# Mutating a nanobody against a short chain dehydrogenase

The target is a short chain dehydrogenase from *Raineya orbicola*.

Target sequence: MDLKRLLEKILFPTSKINQKRLEKAIQGKTILITGATFGIGEATAYLLAVSGVHLVLVARSEEKLVFLKNELEKKACRVSIFRADLYEETQVKELNQFIQTDLVLRQKLNSFYKLWILGII

Starting nanobody, numbered sequentially rather than by an antibody scheme: EVQLAESGGGLVEPGGSLRLSCAASGRILSISNMGWGRQAPGKQRELVATIKRDRTTNYVDSVKGRFTISRDNAKNTVYLQMNSLKPEDTAVYYCNAVYTDESDNYYPSWGQGTQVTVSS

Structure prediction before any mutation:
Amino acid sequence: MDLKRLLEKILFPTSKINQKRLEKAIQGKTILITGATFGIGEATAYLLAVSGVHLVLVARSEEKLVFLKNELEKKACRVSIFRADLYEETQVKELNQFIQTDLVLRQKLNSFYKLWILGII
Amino acid sequence: EVQLAESGGGLVEPGGSLRLSCAASGRILSISNMGWGRQAPGKQRELVATIKRDRTTNYVDSVKGRFTISRDNAKNTVYLQMNSLKPEDTAVYYCNAVYTDESDNYYPSWGQGTQVTVSS
């Protein structure tokens, strides 16, 4: 399952998700999730939190991010937070530059599809 | 924790030059991007120049050709050479960095700012 198909299933949840296939497909990947502390973003974080995955959680509230990080780490998932208010243009630009330099450069080219923003409003 | 200390601001005549410095100190595991933003009176803060760890640079159009950003990775320091200064460049200039702490978290950070005033 590639990242594009995963996003389609989250946004259009008419399909059953094979957990075993999902875990295999995301093994060793870094996944950045915006709007991570509510709604679809939060649900996606819980779904993807498995051993061998690195989640980068983005939201406005540091308190909610720290709480979610602690919960997800119980699942042996590596979790990092990035506090940002994505209604602030400067903070969006900061996040984009971070993605382009830190997350993209740490992944091999063939893993490029793992890095995307889940824009949940 | 991590502190960003700007210096080099001041009063200068139009056409003059200033060089800003910003050093990052404290408990730093790593720093990815460094940069400069500015906030003019009555305006929102804008990123003006950024520099990646590999020294790749980016500038907003209004400063291209006049401003040069550089970094010293060994000193965790970023510089902004500002030439051909205009009154429109008057602002508080803020150092910007994204650092990683020991808990594997990412922190975008801004310094306290240094005033640059371009006036005849």

All structures and binding changes described here are computed predictions, not laboratory measurements.

## Trial 1: lysine in place of Ser32, glutamine in place of Ser103, phenylalanine in place of Tyr106

Predicted binding is weaker, so the starting nanobody remains the working design. In CDR1, Lys32 loses serine's hydrogen bond to target Asp102 and brings a positive charge near target Arg106. In CDR3, Gln103 keeps the backbone hydrogen bond to target Lys69. Phe106 retains tyrosine's packing and adds target His54, but has no hydroxyl to bond with target Arg106. Repulsion or the missing bonds could be responsible.

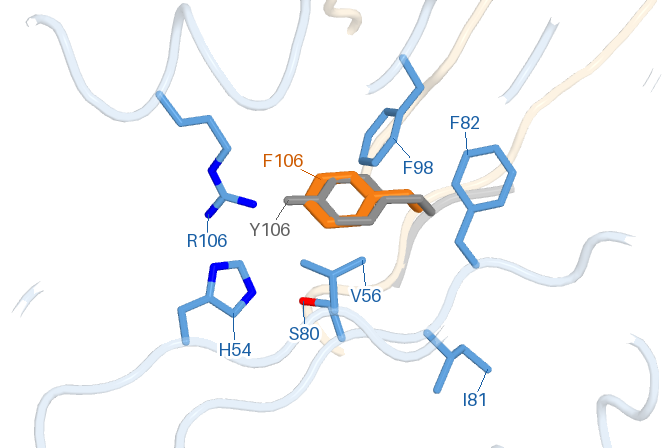
Phenylalanine in place of Tyr106 near target Phe82, Phe98 and Arg106, with the old side chain gray, the new one orange and target residues blue. These views use one predicted model apiece and draw its polar contacts as dashes; the description keeps to bonds found in a majority of the models.

## Trial 2: arginine in place of Pro108

This mutation is expected to reduce affinity. Pro108, in CDR3, rests against target Phe82, whereas the arginine variant has no reliable placement on the target. Proline's ring may both supply a compact nonpolar contact and hold the loop in shape.

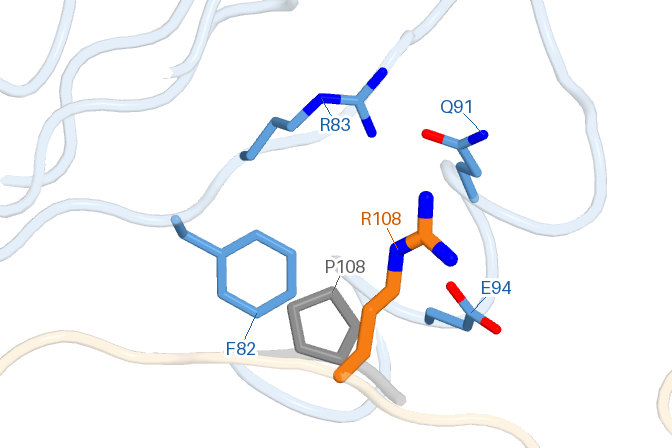
Arginine in place of Pro108, near target Phe82, Arg83 and Glu94.

## Trial 3: aspartate in place of Asn33, tyrosine in place of Asn96, serine in place of Asn105

The variant comes out far behind in the prediction. All three asparagines make hydrogen bonds: Asn33 in CDR1 to target Thr101, and CDR3's Asn96 and Asn105 to target Glu94 and Lys69, respectively. The new complex is too uncertain to show which change matters.

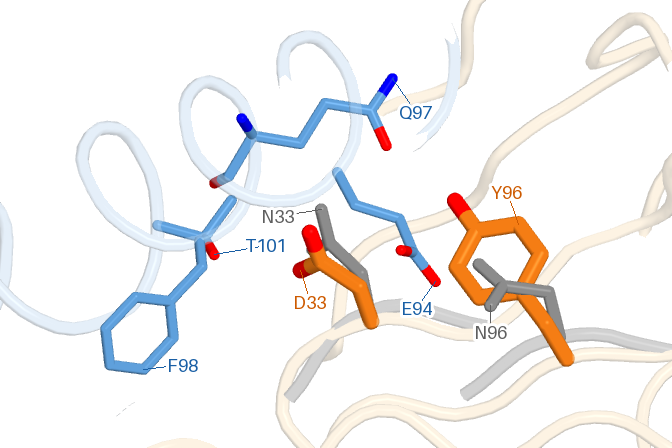
Aspartate in place of Asn33 and tyrosine in place of Asn96, laid onto the earlier pose near target Glu94 and Thr101.

## Trial 4: histidine in place of Ser32, histidine in place of Thr50, tryptophan in place of Asp104

This design is predicted to bind more weakly. The histidines preserve the existing contacts, His32 with target Asp102 and CDR2's His50 with target Gln97. In CDR3, Trp104 leans on target Arg78 but gives up aspartate's salt bridge to it, along with a side-chain hydrogen bond to target Ser80. That lost charge pair is a plausible cause, though it is not tested alone.

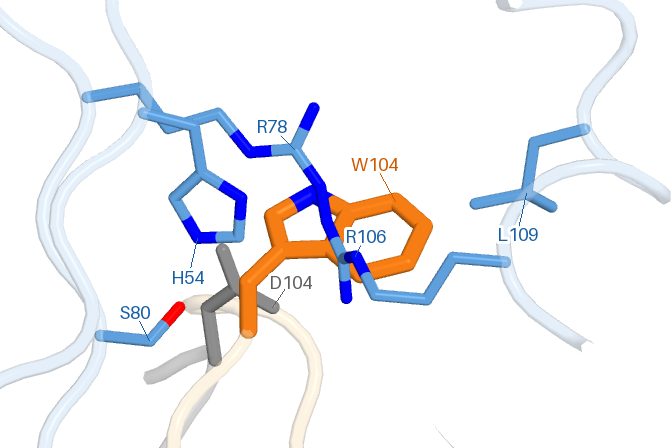
Tryptophan in place of Asp104, near target Arg78 and Ser80.

## Trial 5: serine in place of Pro108

Predicted binding is much weaker, and no dependable pose emerges. Since a small side chain fares badly as well as a long one, the likely problem is losing proline's rigidity or its fit against target Phe82.

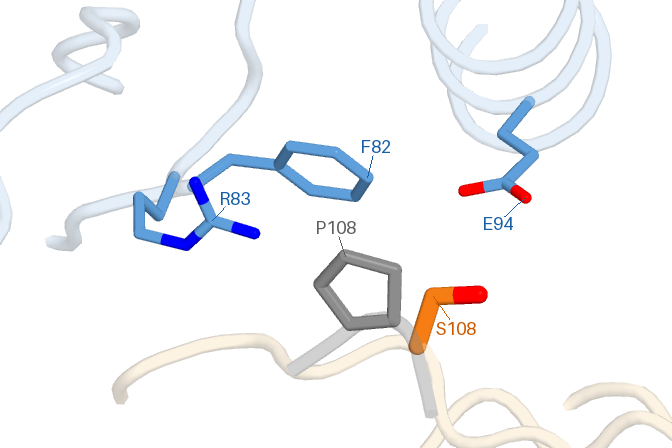
Serine in place of Pro108, near target Phe82 and Glu94.

## Trial 6: valine in place of Asn33, phenylalanine in place of Tyr106, serine in place of Pro108

The combination is expected to be a weaker binder. Val33 and Phe106 still touch target Thr101 and Arg106, respectively, but no longer hydrogen-bond to them. Ser108 leaves target Phe82 and bonds with target Glu94. The setback is smaller than with Ser108 alone, suggesting that one or both of the other mutations partly compensate.

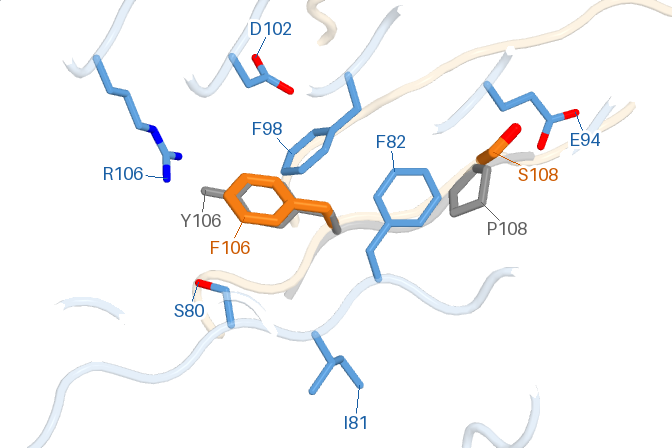
Phenylalanine in place of Tyr106 and serine in place of Pro108, near target Phe82, Glu94 and Phe98.

## Trial 7: proline in place of Asn105

This mutation is expected to reduce affinity sharply. Asn105 lies against target Lys69 and Ile81, hydrogen-bonding to the lysine and to the isoleucine's backbone. The variant's pose is uncertain, but proline lacks asparagine's amide and may also bend CDR3 away from this target strand.

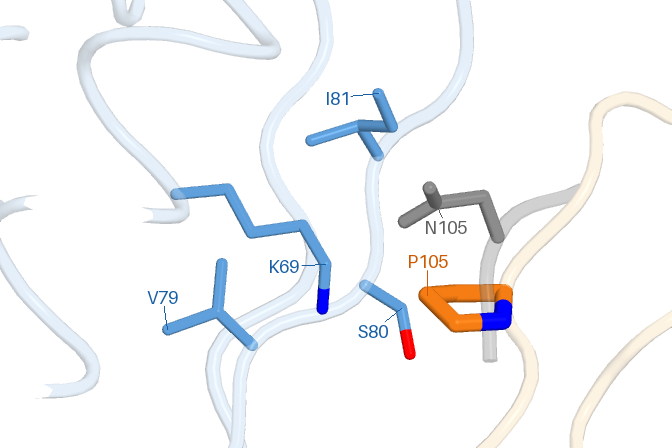
Proline in place of Asn105, near target Lys69 and Ile81.

## Trial 8: leucine in place of Tyr106

The design is predicted to bind far more weakly, with no trustworthy pose. Tyr106 packs against target Val56, Ser80, Phe82 and Phe98 while its backbone pairs with target Ile81. Leucine is hydrophobic, but probably cannot cover this patch as a broad, flat ring does.

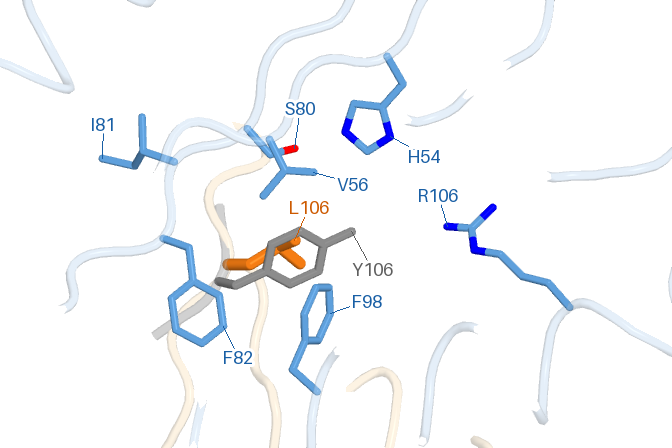
Leucine in place of Tyr106, near target Val56, Phe82 and Phe98.

## Trial 9: phenylalanine in place of Asn58, phenylalanine in place of Tyr106, lysine in place of Tyr107

This variant comes out ahead in the prediction and becomes the working design. In CDR2, Asn58 has no lasting contact, but Phe58 packs against target Gln97 while binder Thr50 stops doing so. In CDR3, Tyr107 only grazes target Glu62, whereas Lys107 forms a salt bridge with it. Phe106 gains target His54 and loses target Phe82 and Arg106.

The added packing and charge pair could both help. No mutation can take sole credit, and Phe106 also appears in two variants predicted to be weaker.

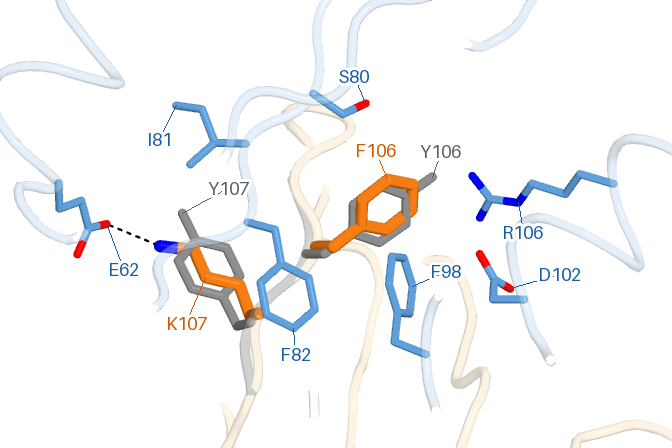
Phenylalanine in place of Tyr106 and lysine in place of Tyr107, near target Glu62, Ser80 and Phe98.

## Trial 10: valine in place of Asn33

The mutation is expected to enhance affinity and joins the working design. Here Asn33 hydrogen-bonds to target Thr101 and the backbone of target Gln97. Valine gives up both bonds and packs against Gln97. Meanwhile, binder Thr50 gains packing and a hydrogen bond with that glutamine, and binder Lys52 reaches target Gln100. A compact nonpolar residue may let CDR2 settle better against this helix.

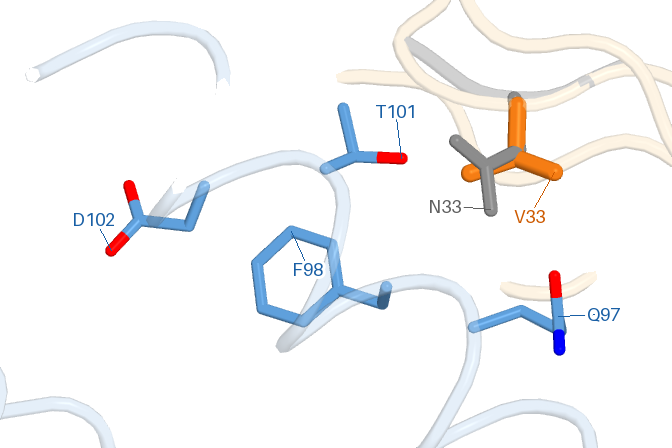
Valine in place of Asn33, near target Gln97 and Thr101.

## Trial 11: valine in place of Ser32

This design is expected to be a much weaker binder. Ser32 now rests on target Thr101, but Val32 contacts target Phe98 and the nanobody shifts. New contacts form with target Lys93 and Gln97, yet Val33 loses Gln97 and framework Arg45 loses its backbone bond to target Thr90. The branched side chain may not fit the original arrangement.

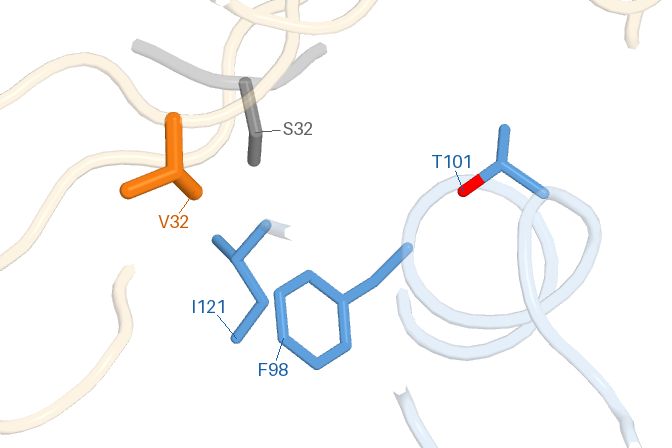
Valine in place of Ser32, near target Phe98 and Thr101.

## Trial 12: arginine in place of Lys52, glycine in place of Asp104, histidine in place of Phe106

Predicted binding is far weaker, and the nanobody's position becomes uncertain. Lys52 normally bonds with target Gln97 and touches target Gln100 and Thr101. Gly104 cannot form the salt bridge to target Arg78, and His106 offers a smaller, more polar ring to a largely nonpolar patch. Any of the three could contribute.

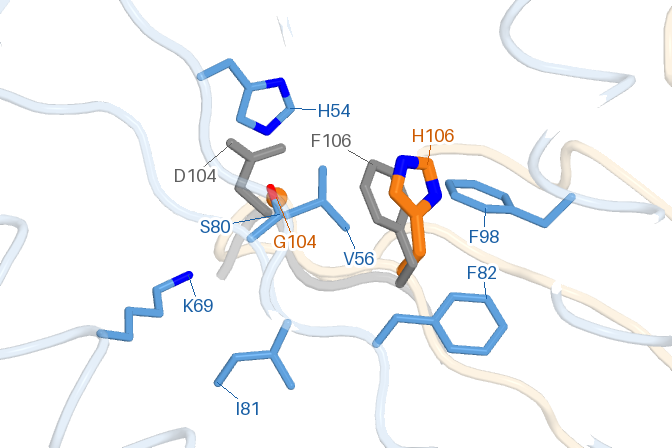
Histidine in place of Phe106 and glycine in place of Asp104, laid onto the earlier pose near target Ser80 and Phe98.

## Trial 13: isoleucine in place of Val33, leucine in place of Thr50, arginine in place of Phe106

The prediction puts this variant far behind, without a credible pose. Val33 and Thr50 both touch target Gln97, so larger residues might crowd it, and leucine cannot make threonine's hydrogen bond. Arginine at binder position 106 would also put a charge beside target Val56 and Phe98. These effects cannot be separated.

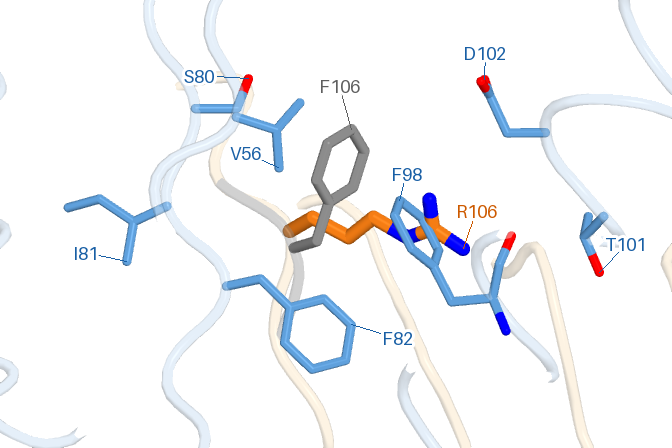
Arginine in place of Phe106, laid onto the earlier pose near target Val56 and Phe98.

## Trial 14: arginine in place of Asn96

This mutation is expected to reduce affinity greatly. Arg96 trades asparagine's hydrogen bond to target Glu94 for salt bridges with target Glu94 and Asp102. However, the nanobody moves, and its Val33, Arg45 and Leu47 lose contacts with target Gln97, Thr90 and Lys93, respectively. Accommodating the long side chain seems to cost more than the charge pairs return.

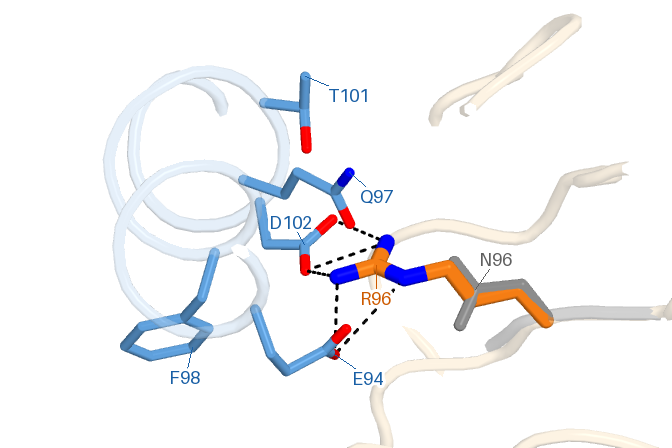
Arginine in place of Asn96 near target Glu94 and Asp102, with the old binder laid onto the new pose.

## Trial 15: serine in place of Asp104, tryptophan in place of Asn105, valine in place of Phe106

The variant is predicted to bind much more weakly and has no well-defined pose. These mutations remove the charge facing target Arg78, the amide bonding to target Lys69 and Ile81, and the ring against target Phe98. Together they probably undo CDR3's hold on the target strand.

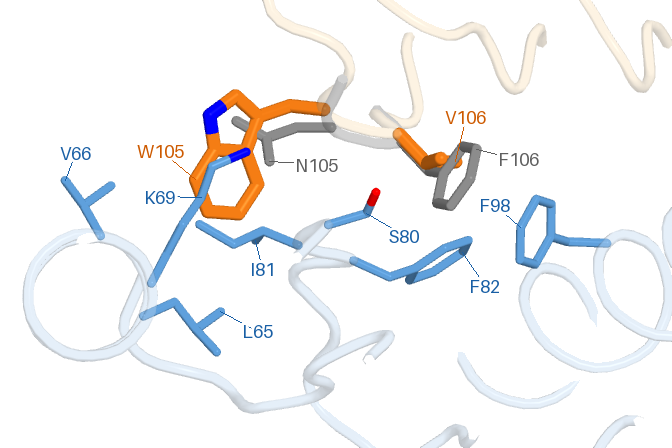
Valine in place of Phe106 and tryptophan in place of Asn105, laid onto the earlier pose near target Lys69, Ile81 and Phe98.

## Trial 16: proline in place of Phe58

Predicted binding is much weaker. Phe58 covers target Gln97, while proline makes no persistent contact. Binder Val33 also loses Gln97, and framework Leu47 loses target Glu94. The cause may be the missing aromatic ring, a distorted CDR2 backbone, or both.

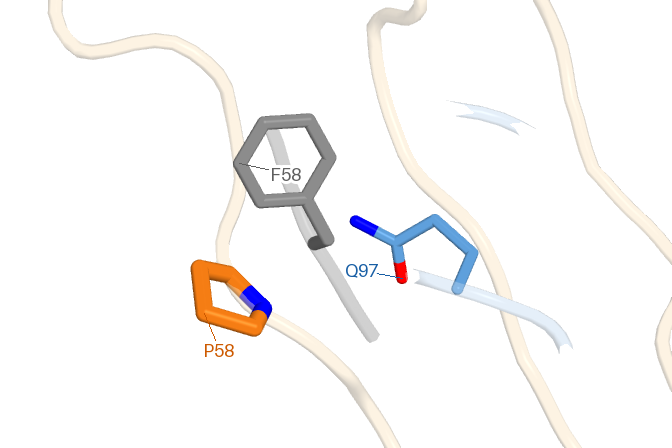
Proline in place of Phe58, near target Gln97.

## Trial 17: isoleucine in place of Phe106

This design comes out far behind in the prediction. Ile106 keeps the backbone pairing with target Ile81 and touches target Phe82 and Phe98, but misses target His54, Val56 and Ser80. Binder Phe58 and Leu47 lose contacts too. As with leucine, hydrophobicity without a flat ring appears insufficient.

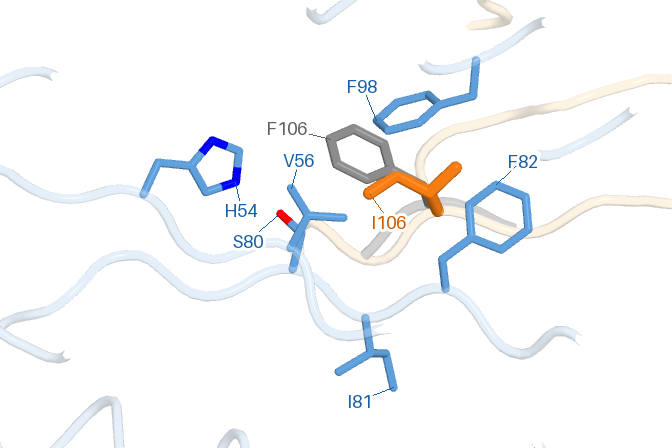
Isoleucine in place of Phe106, near target His54, Val56 and Phe98.

## What the target wants from a binder

The best design comes from trial 10 and is expected to be a much stronger binder than the starting nanobody. It carries Val33, Phe58, Phe106 and Lys107.

Final sequence: EVQLAESGGGLVEPGGSLRLSCAASGRILSISVMGWGRQAPGKQRELVATIKRDRTTFYVDSVKGRFTISRDNAKNTVYLQMNSLKPEDTAVYYCNAVYTDESDNFKPSWGQGTQVTVSS

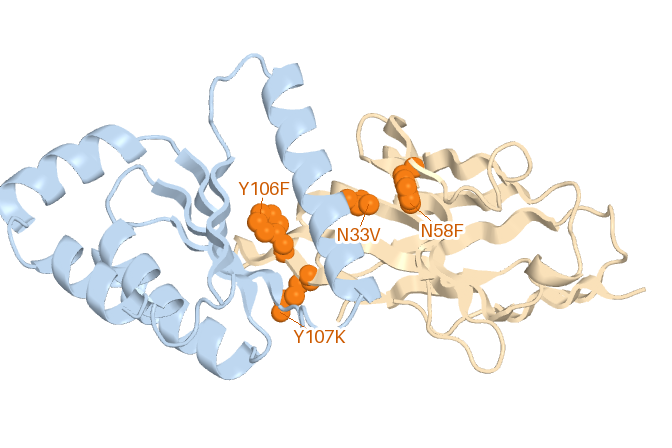
The final complex, with the target pale blue, the binder pale orange and side chains that differ from the start as orange spheres.

Along the target strand, the predictions favor phenylalanine or tyrosine at binder position 106, over target Val56, Ser80 and Phe98. The rest of CDR3 complements it: Asp104 pairs with target Arg78, Asn105 bonds with target Lys69 and Ile81, Lys107 pairs with target Glu62, and Pro108 rests on target Phe82. The evidence for Asp104 and Lys107 comes only from combined mutations.

Along the target helix, they favor compact Val33, polar Thr50 and aromatic Phe58 around target Gln97, with small Ser32 beside target Thr101 and short, neutral Asn96 at target Glu94.

The predictions argue against aliphatic residues at binder position 106, proline at 58 or 105, and replacing Pro108. They also disfavor valine at 32 and arginine at 96, whose new contacts come at the price of shifting the nanobody.